# Substitutions in a minibinder against RelE

The target is RelE, the toxin of the RelE/RelB toxin-antitoxin system from Pseudomonadota.

Target sequence: MLTTITELPEYIKRADSLLTDFERRAVIDYLAEHPLAGDVMEGTGGIRKLRWGRGSKGKSGGVRVIYYYHDQRIPLYLLTMFGKGERANLSKADRNALSRLVSILVRTALEVNHG

Starting binder: SDEEFDKKFFASIMKALITHFKTYFLARRKKVRAAGDKKAQARTEALLKELAEKTQEVKDILNQ

Here is the predicted structure of the unmutated complex.
Amino acid sequence: MLTTITELPEYIKRADSLLTDFERRAVIDYLAEHPLAGDVMEGTGGIRKLRWGRGSKGKSGGVRVIYYYHDQRIPLYLLTMFGKGERANLSKADRNALSRLVSILVRTALEVNHG
Amino acid sequence: SDEEFDKKFFASIMKALITHFKTYFLARRKKVRAAGDKKAQARTEALLKELAEKTQEVKDILNQ
């Protein structure tokens, strides 16, 4: 069973800017089969970062796909995307704020699925 | 700088989540108002207030 993928508006905007239509499909197909592939960003409640190569150049010139995956009950949420060479060191306060919103995301998604 | 990028990185993720929640909870507010469910109305309004406060914070960070 493949994981359901939901693209959030910020992800769509950045993906339109950074990826071709083919590359956008490839990211979705890959994560539908490998939802745990990205590295968990510690302290964020499970937000993941996946390094994605653009074209045929591997990680050079690639992007980082930021997403959240809980389990099969909830869609995988494609949150945002960043270009090559961008690195983030989030403060503990930033990580706590993200974790709070992630918990609301899970609760909201479970409410939709269970009425 | 690295600090500026870190803030924009954080704000971008926050923006994605906040935008998603605002769309959802505005639609839900309409439904719970129609149903007359006072407890659900209160929960929905509290979340929308929290999102509005976070929206301004994120706009301040991203509005460069």

Every structure and every effect of a substitution described here is a computed prediction, not a measurement.

## M14A

The predicted binding call for M14A is a large gain. In the binder's first helix, M14 rests against RelE's L98 and L101, which alanine only grazes. Elsewhere, binder D2 and D6 gain salt bridges to target R87, while some packing on target A88 and L101 disappears. Removing bulk may let the helix settle more favorably. This candidate becomes the running best.

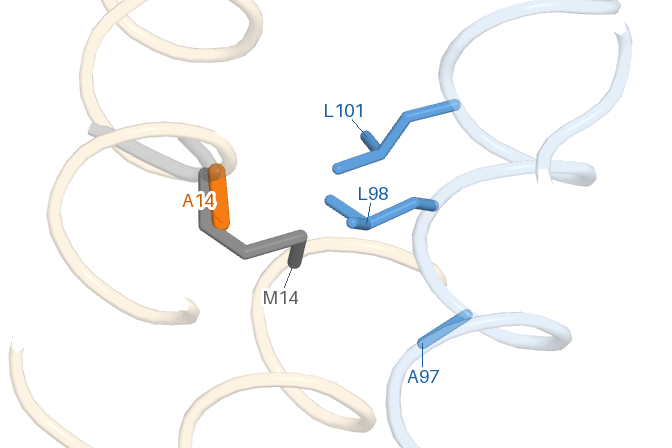
M14A, with the old side chain in gray, the new one in orange, and target A97, L98 and L101 in blue. Each close-up shows one of several predicted models, with close polar atoms joined by dashes; the text goes by what most predictions agree on, which may be fewer bonds.

## R28Y

Modeling suggests that the binder loses affinity with R28Y. R28, on helix 1, forms a salt bridge with RelE's E111, whereas tyrosine finds no lasting partner. Giving up a charge pair for nothing in return probably explains the loss, and arginine stays.

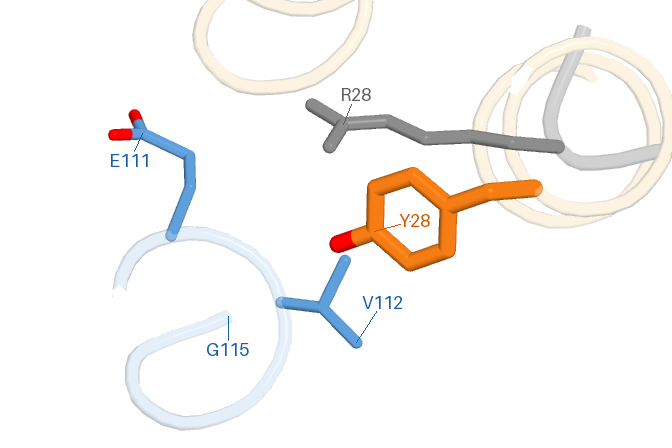
R28Y beside target E111, V112 and G115.

## F25H

Against RelE, F25H makes for a worse predicted binder. F25, on helix 1, lies against target I104 and T108. Histidine keeps the T108 contact and adds a hydrogen bond there, but leaves I104. That bond may not repay the cost of putting a polar ring in a largely nonpolar spot. The running best is unchanged.

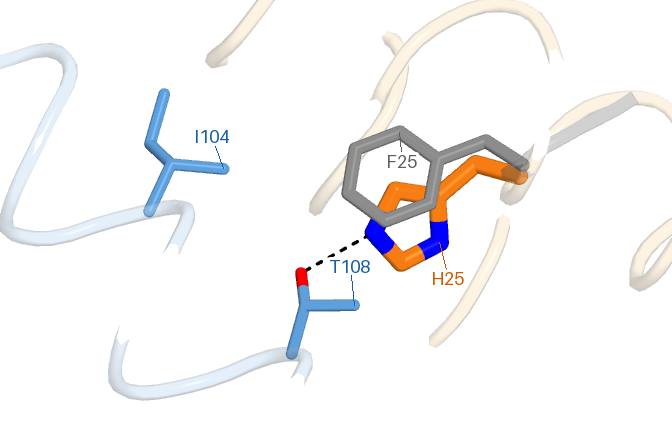
F25H with target I104 and T108.

## K15F

With K15F installed, the binder is expected to prove equivalent. This helix 1 lysine pairs with target E10, while phenylalanine makes no stable contact. The bridge from binder D6 to target R87 also goes, so neither pair seems essential here. The substitution is not kept.

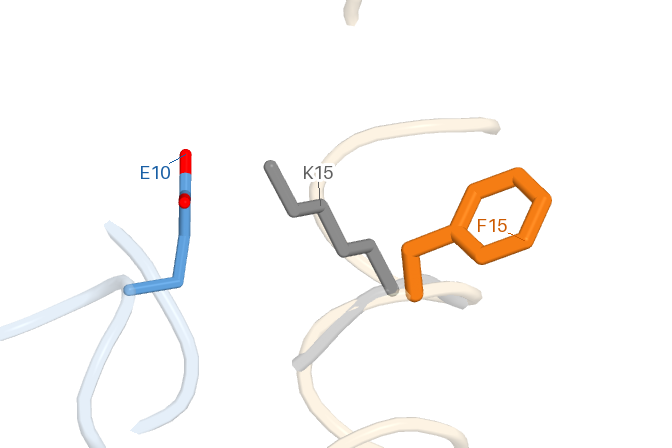
K15F near target E10.

## F5Q

After F5Q, the predicted affinity for RelE is higher. Near the start of helix 1, F5 touches target F82 and R87. Glutamine retains only R87, and binder H20 gains contact with target Y77. A polar side chain may suit the charged loop around R87 better than an aromatic ring does. The running best is now M14A/F5Q.

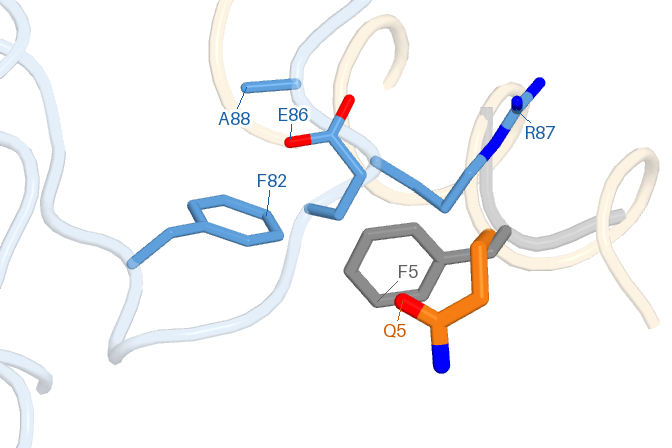
F5Q among target F82, E86, R87 and A88.

## K54A

The short version for K54A: likely no change in modeled binding. From helix 2, K54 reaches target R100, L101 and I104, and alanine gives up I104. Meanwhile, binder E53 forms a salt bridge with target R100 and binder E57 meets target A97, which may compensate. Lysine stays.

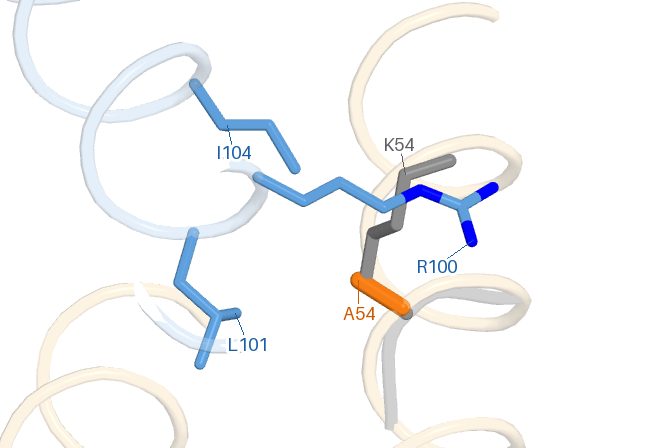
K54A facing target R100, L101 and I104.

## F21I

The computed call for F21I is a gain in binding. On helix 1, phenylalanine contacts target L101 and L105, while isoleucine contacts I104 and L105. The compact, branched side chain may fit this hydrophobic helix face better, even though binder K54 now sits near the like charge of target R100. F21I joins the running best.

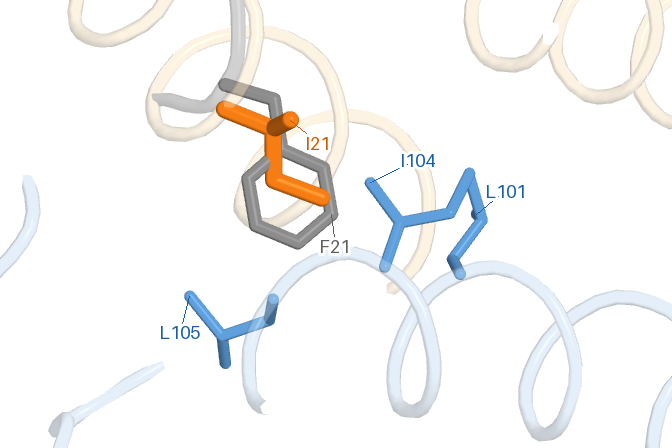
F21I against target L101, I104 and L105.

## D2E

Modeling suggests that the binder retains its affinity with D2E. At the tip of helix 1, either acid leans on target R87 and forms a salt bridge with it. The extra methylene appears to add nothing, and D2 remains.

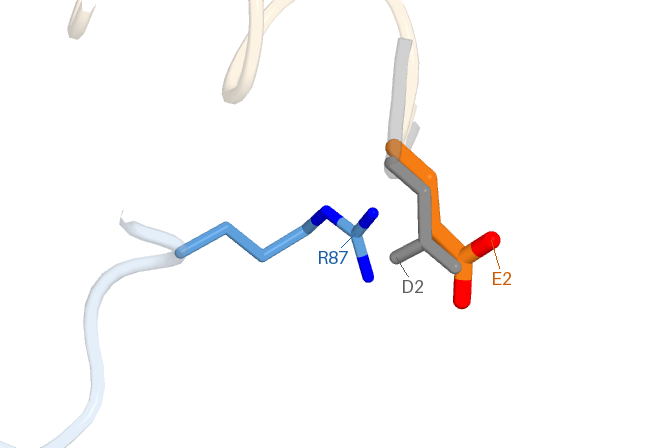
D2E beside target R87.

## Q5E

Against the target, Q5E makes for an essentially unchanged binder in the predictions. Glutamate touches target R87 just as glutamine does, without forming a salt bridge to it, and binder K15 regains its bridge to target E10. Position 5 apparently accepts either polar residue. The running best keeps glutamine.

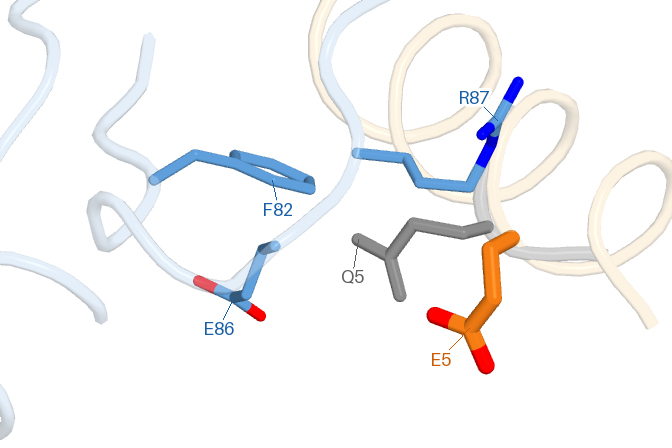
Q5E with target F82, E86 and R87.

## Y24T

With Y24T in place, predicted binding is about the same. Threonine preserves this helix 1 position's contact with target T108, suggesting that the ring is dispensable. Nearby contacts shuffle, with binder F25 leaving target I104 and reaching E111. The substitution is not carried forward.

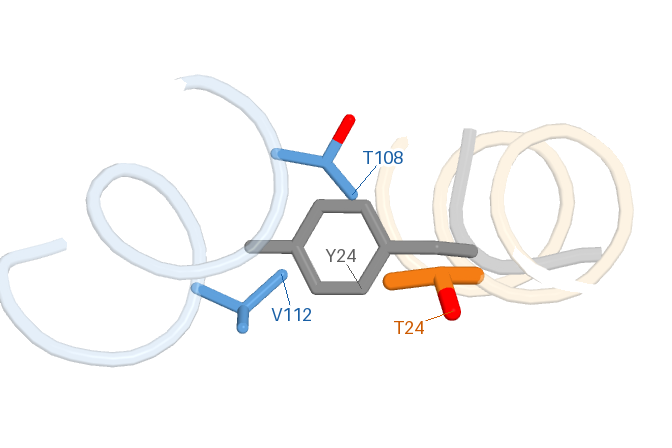
Y24T near target T108 and V112.

## L17E

After L17E, the computed affinity is far lower. In the middle of helix 1, L17 nestles against target L79 and L101. Glutamate touches both, plus target L8, so its charge sits among leucines with no salt bridge to offset it. Burying that charge is the likely problem, and binder F9, S12 and I21 lose contacts too. Leucine stays.

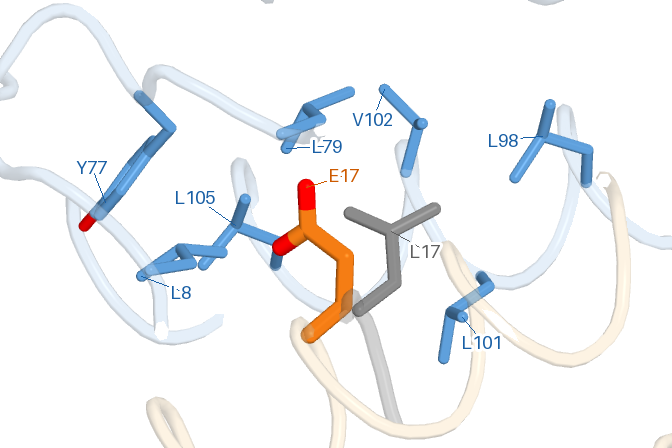
L17E amid target L8, Y77, L79, L98, L101, V102 and L105.

## F25L

The short version for F25L: better binding is predicted. Leucine keeps phenylalanine's contact with target T108 and drops I104, so contacts alone do not explain the gain. Histidine also left I104 but fared worse in an earlier background, which suggests a preference for a modest, nonpolar side chain. The running best becomes M14A/F5Q/F21I/F25L.

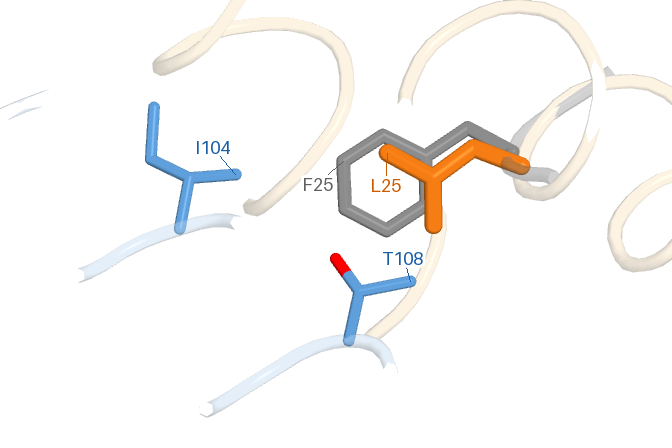
F25L with target I104 and T108.

## I21W

The predicted binding call for I21W is a loss. Isoleucine sits on target I104 and L105, while tryptophan leaves I104 and spreads across Y77, L105, T108 and A109. Both aromatic residues tried here trail isoleucine, so fit seems to matter more than reach. I21 is retained.

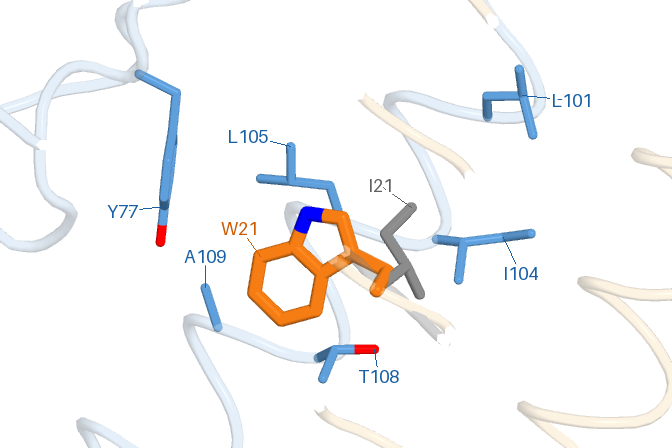
I21W among target Y77, L101, I104, L105, T108 and A109.

## L47F

Modeling suggests that affinity holds steady with L47F. L47, on helix 2, lies along target R107, and phenylalanine extends that contact to T108. The added surface brings no evident benefit, and the running best keeps leucine.

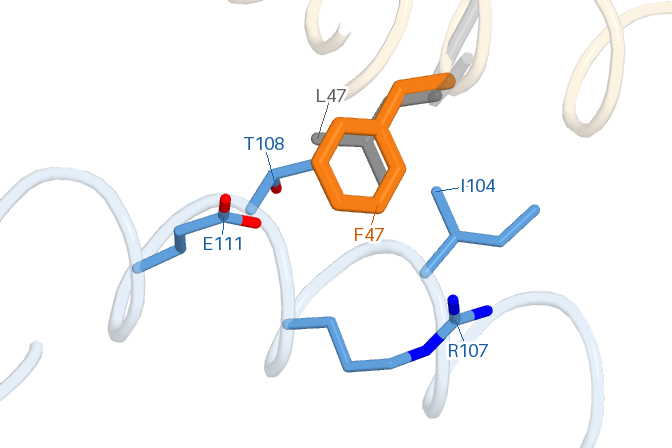
L47F facing target I104, R107, T108 and E111.

## R28Y on M14A/F5Q/F21I/F25L

In this background, R28Y makes for a binder with about the same predicted affinity. The salt bridge to target E111 is lost again, but tyrosine now hydrogen-bonds to E111 and rests against both it and V112. These replacement contacts may be why a previously harmful substitution is tolerated. Arginine still stays.

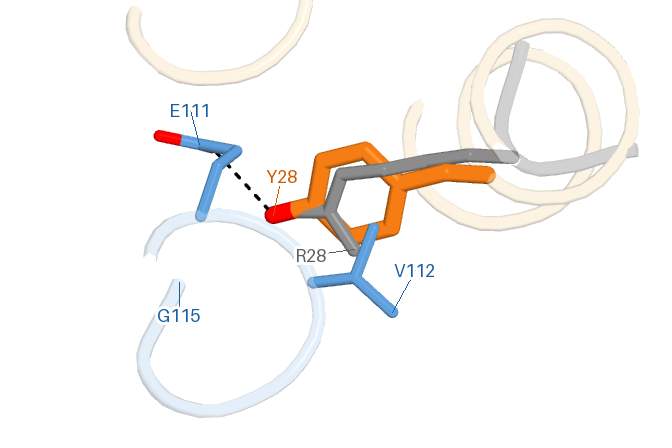
R28Y with target E111, V112 and G115.

## I61L

With I61L installed, the candidate is expected to bind about equally well. Near the end of helix 2, both isomers touch target A93, so the position of the branch seems unimportant. I61 remains.

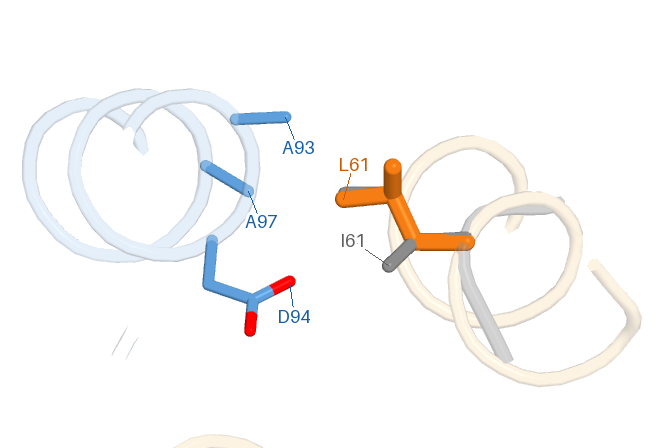
I61L beside target A93, D94 and A97.

## A40R

After A40R, the modeled affinity is about the same. Neither residue at this helix 2 position holds a contact with RelE. Binder R28 gains a hydrogen bond to the backbone of target T108, with no apparent benefit, and the substitution is left out.

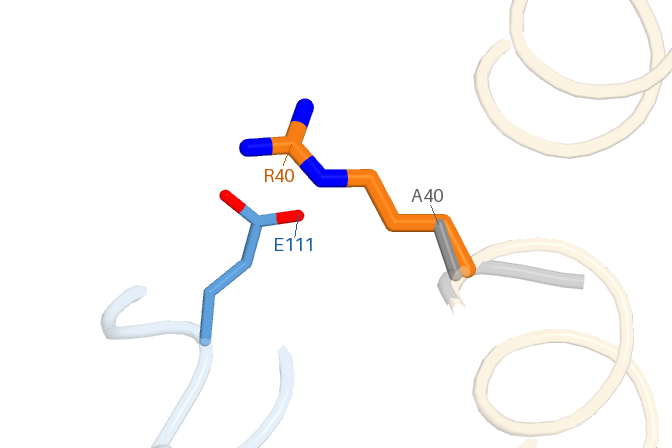
A40R with target E111.

## M14A/F5Q/F21I/F25L

The best design overall carries these four substitutions and is predicted to bind far better than the start.

Final binder: SDEEQDKKFFASIAKALITHIKTYLLARRKKVRAAGDKKAQARTEALLKELAEKTQEVKDILNQ

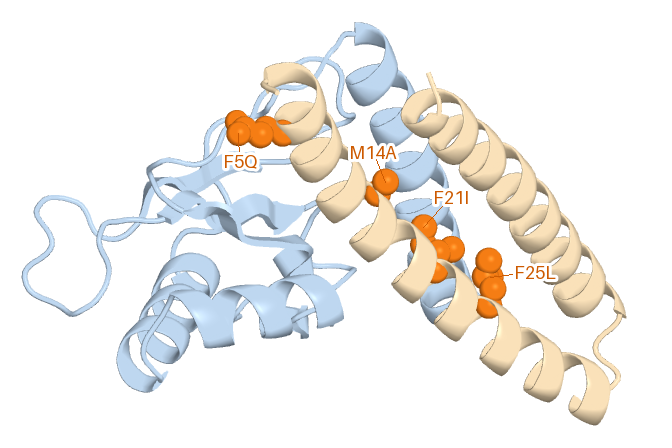
The whole final complex, with the target in pale blue, the binder in pale orange, and side chains that differ from the start as orange spheres.

## What RelE wants from a binder

The predictions favor a hydrophobic stripe along helix 1. Binder F9, F10 and I13, which were not varied, cover a patch that includes target I66, F82, L90 and L98. Binder L17 continues the stripe onto target L79 and L101. Around it, smaller nonpolar residues do best among those tried: alanine at binder position 14, isoleucine at 21 and leucine at 25.

The ends of the modeled interface are polar. Binder position 5 favors glutamine or glutamate beside target R87, which also pairs with binder D2 and D6. At the other end, binder position 28 does best when it engages target E111, as arginine does in both backgrounds tested. Helix 2 adds salt bridges from R43 and E50 to target E111 and R107, respectively, and tolerates the substitutions tried at 40, 47, 54 and 61.

Above all, the predictions argue against an acid at binder position 17. They also disfavor methionine at 14, phenylalanine at 5, and aromatic rings at 21 and 25, even when a ring touches more of the target.